Q: A tryptophan on one of the target's helices lies against all three helices of my 67-residue minibinder. The target is an abortive infection family protein from Bacillales.

Its sequence is: MRQKSDFTKRLWNGWTDGLKGLDLIKLDESIYDFEFVKEVLDQADTLISNHSYGSAIDRTHTALHSYLKQLCNNAELEFEDSLVDMQALWSKIRNEHPNFLIDSSEHYKPINQIVNAIMKLLKNINDIRNSQSFSHPNEEIIEEKEAQLVINLTRVVLQYIDNKVSK

The starting binder, our first baseline, is: SSARREILKSLVADMAMQFFLALKEEGEDFDEEDVEFFKKMLKLLKEYLGDDYEDFLKAFIKIKKGN

Structure prediction before any mutation:
Amino acid sequence: MRQKSDFTKRLWNGWTDGLKGLDLIKLDESIYDFEFVKEVLDQADTLISNHSYGSAIDRTHTALHSYLKQLCNNAELEFEDSLVDMQALWSKIRNEHPNFLIDSSEHYKPINQIVNAIMKLLKNINDIRNSQSFSHPNEEIIEEKEAQLVINLTRVVLQYIDNKVSK
Amino acid sequence: SSARREILKSLVADMAMQFFLALKEEGEDFDEEDVEFFKKMLKLLKEYLGDDYEDFLKAFIKIKKGN
């Protein structure tokens, strides 16, 4: 009885608290290659303001890809630079980076769920970027709300990853 | 296109399910960064879903109560 009511209250509070006190999603100064990644994401914001949503997604992809490469390099995880995509980089990080290794007894810990969600985000960002290229002329142009969502999801993901690896 | 919108909805819905599964383990397993991640994801979810947000929440909670 008490545990069921507390569970529902915690879920609802978590969902409503996500709306309170969060004025702006910003990257702090601990991000690897801080100046490059921050500059590229600021360029993405400017591109959105100028209604260049496809270019904003491309800049966002560039920032993510560069950050993940740097993360692998700093952790001495090897990859083939000329062929690696973001999903391959994240697969290597989740399997080999010590701060993301999950004991099988901890399968349901939040970090495992977050790691899975990040993989799906990276795939979707790549798919969205590809749909916005001129080689796909029949694809609908991404809208402002979608571009804003992708950029802000990227910021949340980057901050989370950086916090985990900086510990 | 409607395909792109379904991909974004699927991403947001999957992230919300991951948050719910994490919350099911409750309290002591959450650190501050994980909580902030969930809060930020929920804010983005509401901004994206707009008027559909509460219906999404109700459907999601109903599914878990059935378990």

A: That is target W15. Nearby, binder helix 1 runs past target K120, N124 and E146, while helix 2 covers a hydrophobic patch around target I114, V156 and Y160. Every structure and binding effect here is computed, and none is measured.

Q: True or false: the E25D, F37A, K40D variant is predicted to outperform the baseline.

A: False, it is predicted to underperform badly, with no reliable bound arrangement. On helix 2, F37 loses the ring that lies against target I114, V156, V157 and Y160, and K40, beside target V156, becomes a short acid. E25 has no consistent partner. Losing the ring is a plausible cause, though the swaps aren't separated.

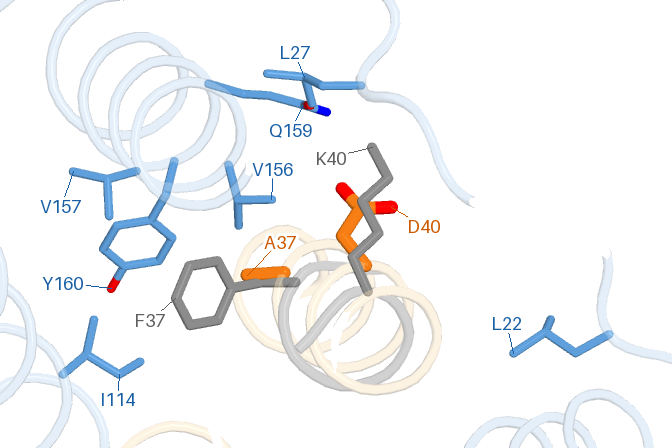
F37A and K40D near target I114, V156 and Y160, with old side chains gray, new ones orange and target residues blue. In every panel, a dashed line is a polar contact in that particular model; a bond that most other predictions lack is treated as absent in the text.

Q: Is the effect of R4M, L45M and L57W on affinity positive, negative, or null?

A: Null, by prediction. Early in helix 1, M4 replaces a hydrogen bond to the target I141 backbone with packing against target I128 and I141, perhaps an even trade. M45 lets go of target W15, while W57 keeps it but loses target W12.

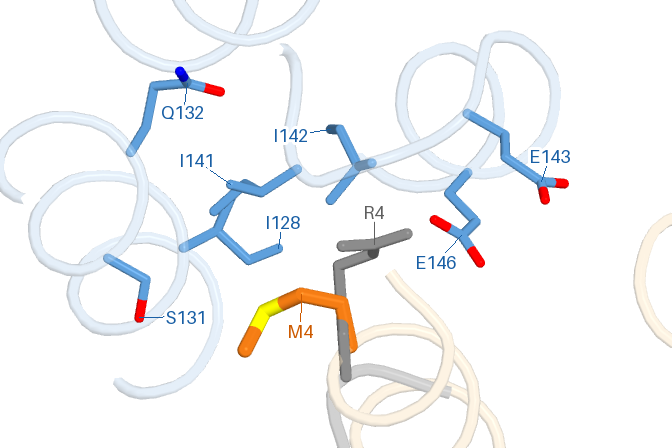
R4M beside target I128, I141 and I142.

Q: Should I expect F37L, L42Q and L44N to leave binding intact, or change it?

A: Expect a change, much for the worse. In the baseline, L42 meets target W15 and L44 meets target I25, N152 and L153. Making both polar while shrinking F37 probably strips too much hydrophobic surface from helix 2, and the variant cannot be placed with confidence.

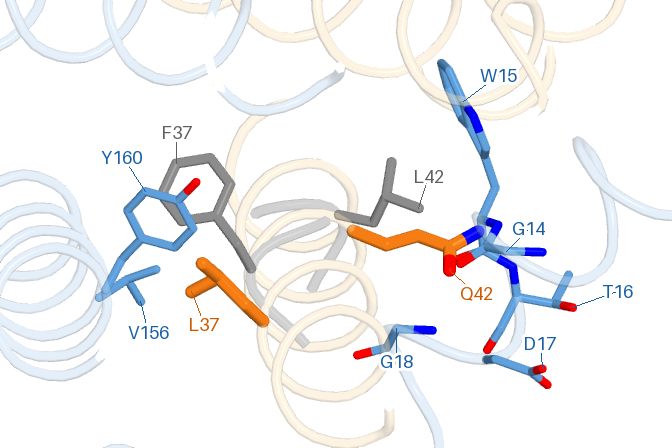
F37L and L42Q, overlaid on the earlier pose, near target W15, V156 and Y160.

Q: Do K46A and Y53K reduce binding?

A: No, predicted binding holds. Position 46 on helix 2 trades target L19 for W15, while position 53 on helix 3 loses that tryptophan. Neither original side chain looks essential.

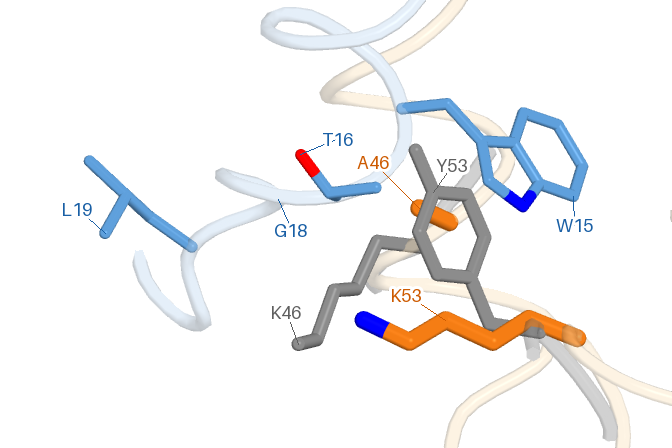
K46A and Y53K near target W15 and L19.

Q: How does binding shift, if at all, with E33K and F60H?

A: It isn't predicted to shift. K33 gives up the salt bridge to target K167 but hydrogen-bonds to the target N163 backbone, which may compensate. On helix 3, H60 loses target W15, and the binder repositions.

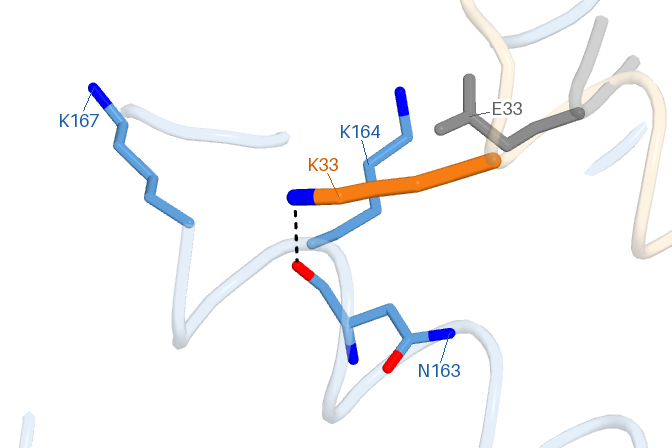
E33K beside target N163, K164 and K167.

Q: Evaluate the effect of I7A and Q18D on affinity.

A: There is no discernible effect on computed affinity. Along helix 1, the smaller A7 only grazes target N124, while D18 settles against target Q113. Binder D14 loses its salt bridge to target K120. The starting design remains the baseline.

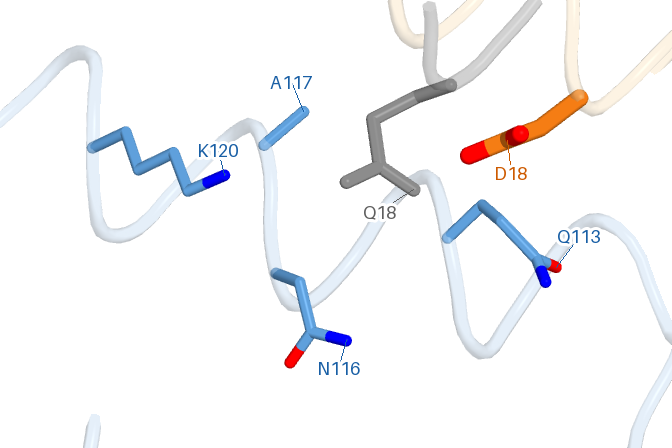
Q18D near target Q113 and K120.

Q: True or false: the F19I, D29K variant would bind better than the baseline.

A: True, it is predicted to, and it becomes the baseline. On helix 1, F19 has no lasting contact, whereas I19 reaches target L11 and W15, a nonpolar surface suited to its branched side chain. K29 meets target P110 more fully than D29 does. The binder also moves, bringing F30 to target F7 and K64 to target W12, so either swap could be responsible.

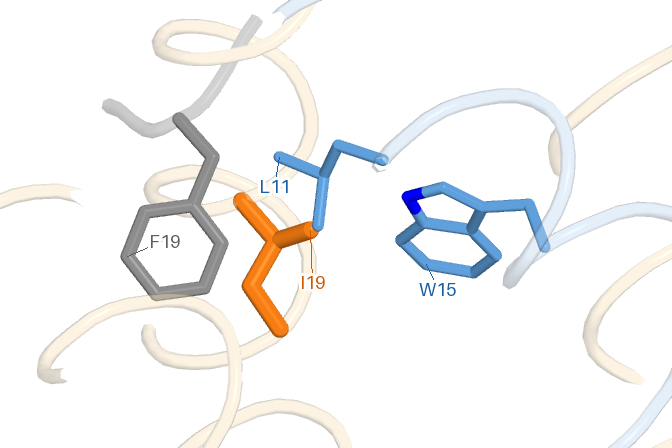
F19I beside target L11 and W15.

Q: Is the effect of L11W with L23Y positive, negative, or null?

A: Negative, by prediction. Binder W11 exchanges target N124 and L149 for K120 and L121. Y23 keeps target W15 but loses target L11 and W12. The pose changes, suggesting that helix 1 struggles to seat these larger rings.

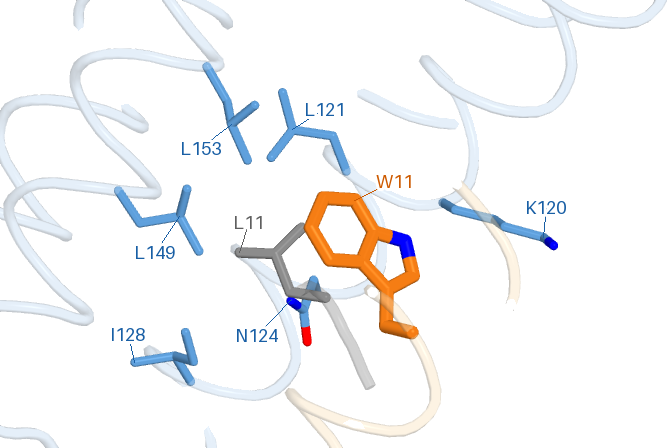
L11W among target K120, L121, N124 and L153.

Q: Should I expect E25A and K46S to change binding?

A: Expect them to leave it intact. E25 only brushes the target anyway. The short S46 loses lysine's hydrogen bonds to the target backbone at G14 and G18, so these seem dispensable, although a new salt bridge from binder R5 to target E146 may offset them.

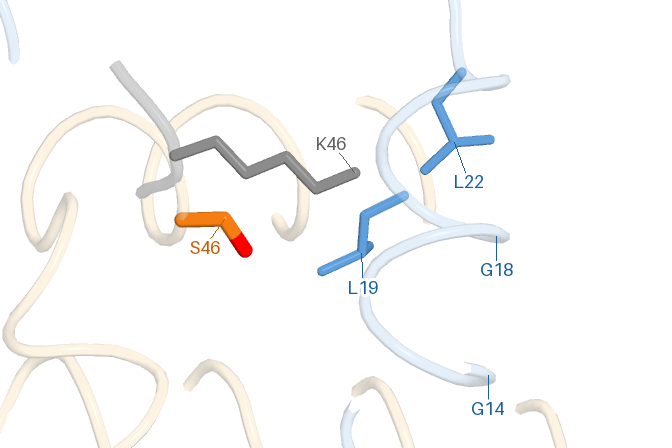
K46S near target G14, G18 and L19.

Q: Do F30Y, F37L and Y48W reduce binding?

A: Yes, they reduce predicted binding. L37 retains target I114 and Y160 but misses I118, V156 and V157. In the loop, Y30 loses target P110, while W48 keeps tyrosine's partners. Leucine probably underfills the hydrophobic patch, consistent with both earlier variants lacking F37.

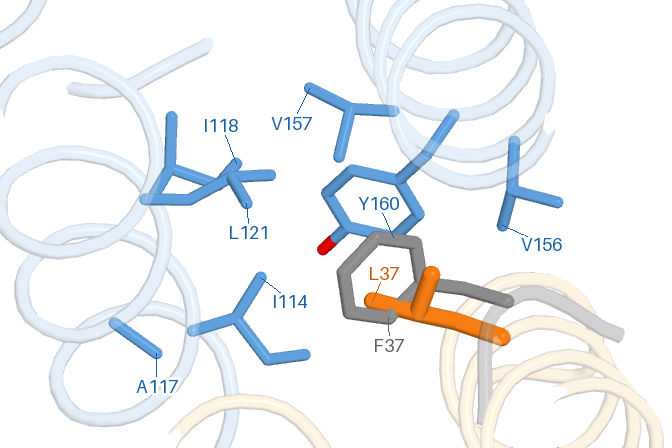
F37L among target I114, I118, V156, V157 and Y160.

Q: Can you tell me how binding shifts, if at all, with E28G and L44I?

A: It shifts downward in the prediction. I44 keeps target N152 and L153 and adds L149, so its contacts don't explain the drop. E28 scarcely reaches the target, but glycine may loosen the end of helix 1. Binder K64 also loses target W12.

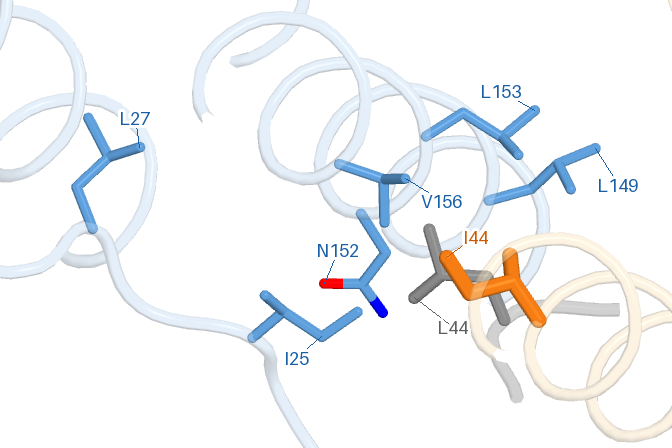
L44I beside target L149, N152 and L153.

Q: Evaluate the effect of L11F, L23F and E25Q on affinity.

A: Modelled affinity decreases. Binder F11 leaves target L149 and L153 for K120 and L121, and F23 leaves target W12 and W15 for F7. Q25 has no regular partner. Aromatic rings again seem a poor fit, but positions 11 and 23 change together both times, so either could be at fault.

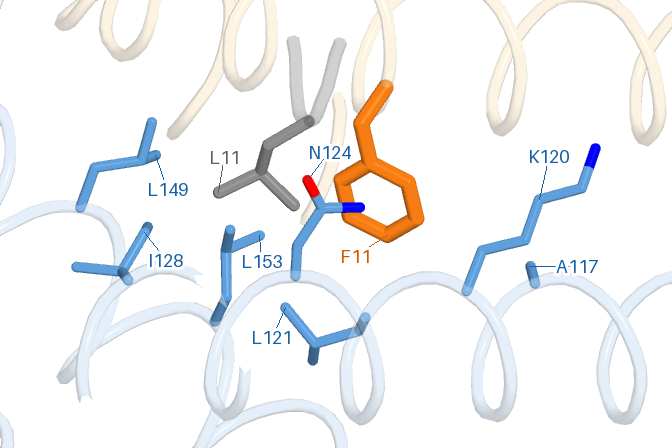
L11F among target K120, L121, L149 and L153.

Q: True or false: the A22R, L57W variant would outperform the baseline.

A: False, it is predicted to bind far worse. A22 on helix 1 skims target Q113, whereas R22 meets target P110 in an altered pose. Position 57 moves from target W15 to W12. L57W appears in an earlier tie, which casts suspicion on the long, charged arginine, though that baseline differs.

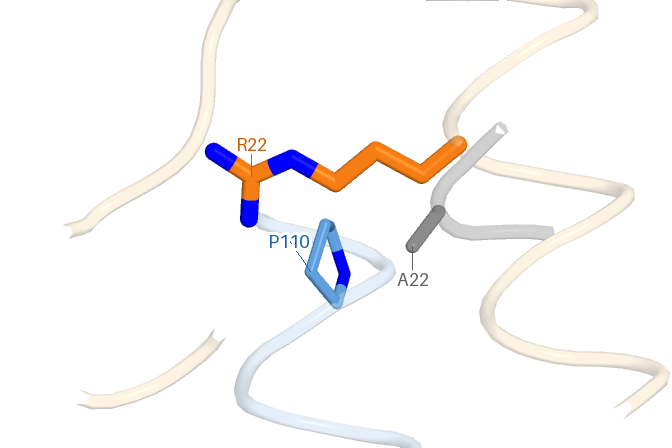
A22R near target P110, with the old binder overlaid on the new pose.

Q: Is the effect of A22H and E26K positive, negative, or null?

A: The predicted effect is negative. H22 lies against target K109 and P110, and the binder moves again. Reversing the charge at position 26 removes a salt bridge to target R2. That loss, the added bulk at 22, or both may be to blame.

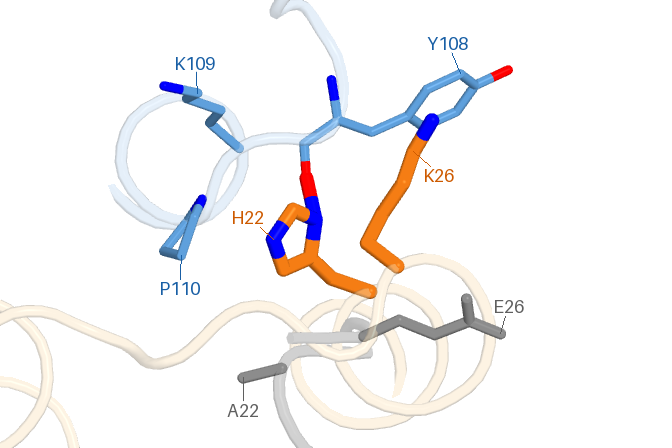
A22H and E26K near target K109 and P110, with the old binder overlaid on the new pose.

Q: Should I expect D14Y and K39R to leave binding intact?

A: Expect a change for the worse. On helix 1, Y14 touches target N116 and K120 but loses aspartate's hydrogen bond to target N124, along with a negative charge that suits the nearby lysine. On helix 2, R39 leaves target L22 and I25 for G14. Either could contribute.

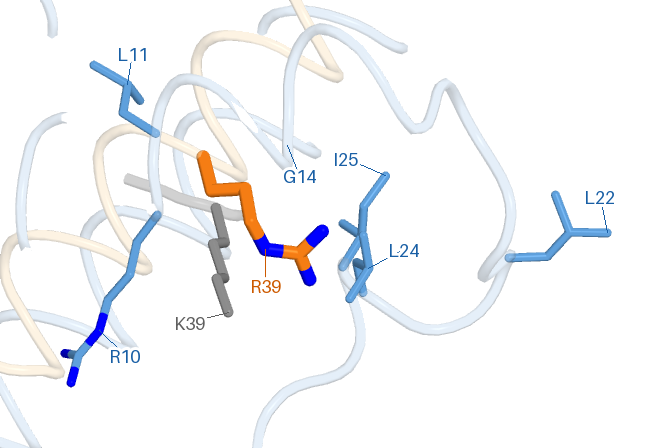
K39R near target G14, L22 and I25.

Q: Do L8I, F30M and L44V reduce binding?

A: No, they increase predicted binding, and all three join the baseline. I8 keeps target E146 but loses I128. The flexible M30 moves from target F7 and P110 to the nonpolar I111, and V44 adds target L149. Isoleucine at 44 gains that same partner in a losing variant, so this contact alone is no explanation. The binder as a whole may sit better, with its L11 now reaching target L121.

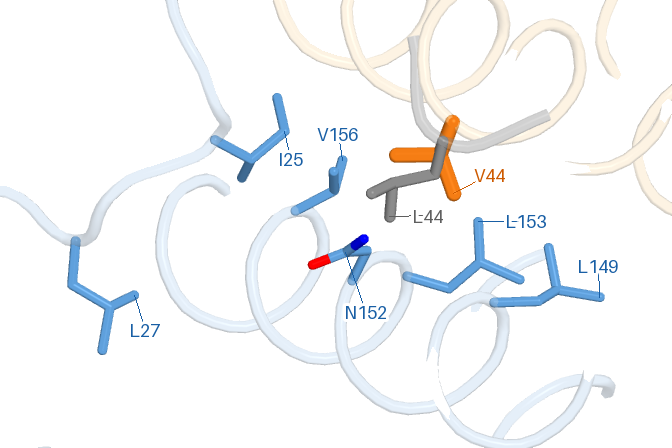
L44V beside target L149, N152 and L153.

Q: How does binding shift, if at all, with R4N, M15W and L23V?

A: It shifts sharply downward in the prediction. N4 loses arginine's salt bridge and backbone hydrogen bond to target E140, and V23 loses target L11. The tryptophan at binder position 15 gains target L121 and L153, but its bulk may displace helix 1. Since R4M appears in a tie, arginine isn't clearly indispensable.

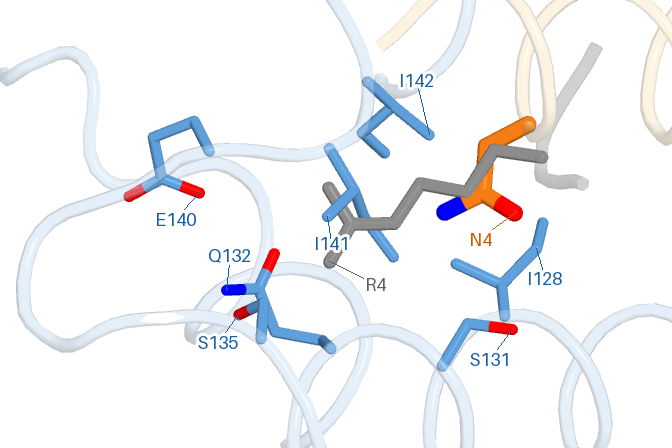
R4N near target Q132, E140 and I141.

Q: Evaluate the effect of E26Y and M41L on affinity.

A: No discernible effect is predicted. Y26 trades target I111 for E106, H107 and P110, and L41 on helix 2 rests against target I118 and V156, where methionine makes only glancing contacts. Binder R4 and I7 lose contacts as the pose adjusts, perhaps cancelling those gains.

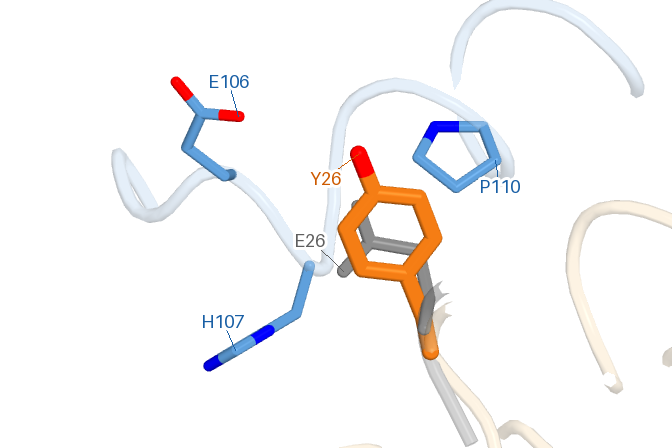
E26Y near target E106, H107 and P110, with the old binder overlaid on the new pose.

Q: True or false: the D34S, F38M variant would outperform the baseline.

A: False, it is expected to underperform. On helix 2, the short, neutral S34 loses both the hydrogen bond to target Y160 and the salt bridge to target K164. M38 keeps target I114 but lacks the ring's contacts with target I111 and Q113. Both losses plausibly matter.

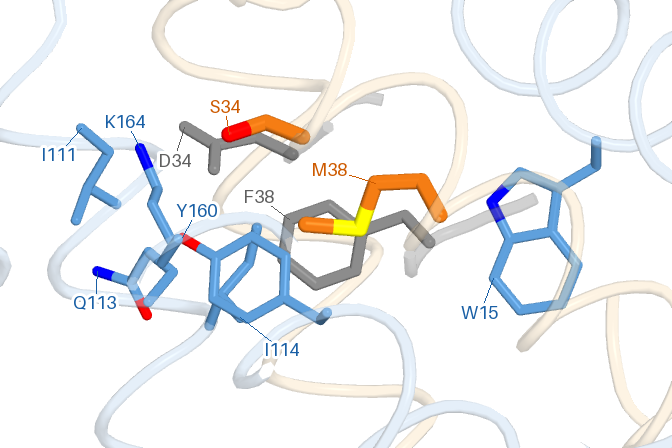
D34S and F38M near target I111, I114, Y160 and K164.

Q: Which design comes out best overall?

A: The one carrying L8I, F19I, D29K, F30M and L44V. It is predicted to bind far better than the start, with a confidently modelled interface.

Its sequence is: SSARREIIKSLVADMAMQIFLALKEEGEKMDEEDVEFFKKMLKVLKEYLGDDYEDFLKAFIKIKKGN

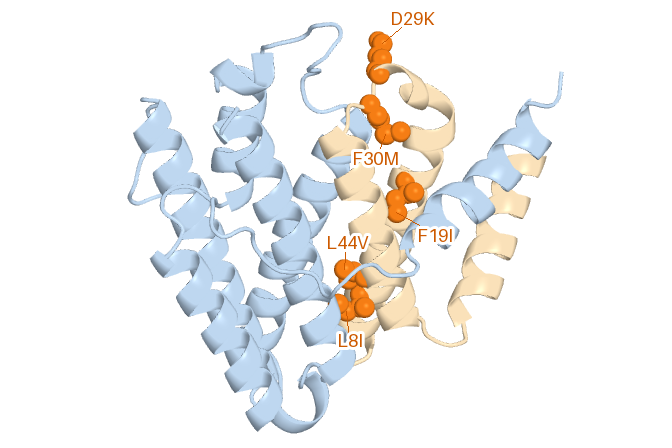
The whole final complex, with the target pale blue, the binder pale orange and side chains that differ from the start as orange spheres.

Q: What does this target want from a binder?

A: The predictions favor a hydrophobic face on helices 1 and 2 with charged edges, though grouped swaps make each position's role an inference. On helix 2, they favor an aromatic F37 against target I114, I118, V156, V157 and Y160, with F38 alongside, an acidic D34 for target Y160 and K164, and nonpolar L42 and V44. On helix 1, they favor leucines at 11 and 23, a small residue at 22, a flexible M15, and complementary charges at D14 and R4 for target K120 and E140. I19 with K29, and I8 with M30 and V44, are best kept as sets.

Positions 33, 46, 53 and 60 look tolerant. The predictions disfavor shrinking F37, making the helix 2 face polar, putting glycine at 28, and crowding positions 11, 15, 22 or 23 with larger side chains, even when those make new contacts.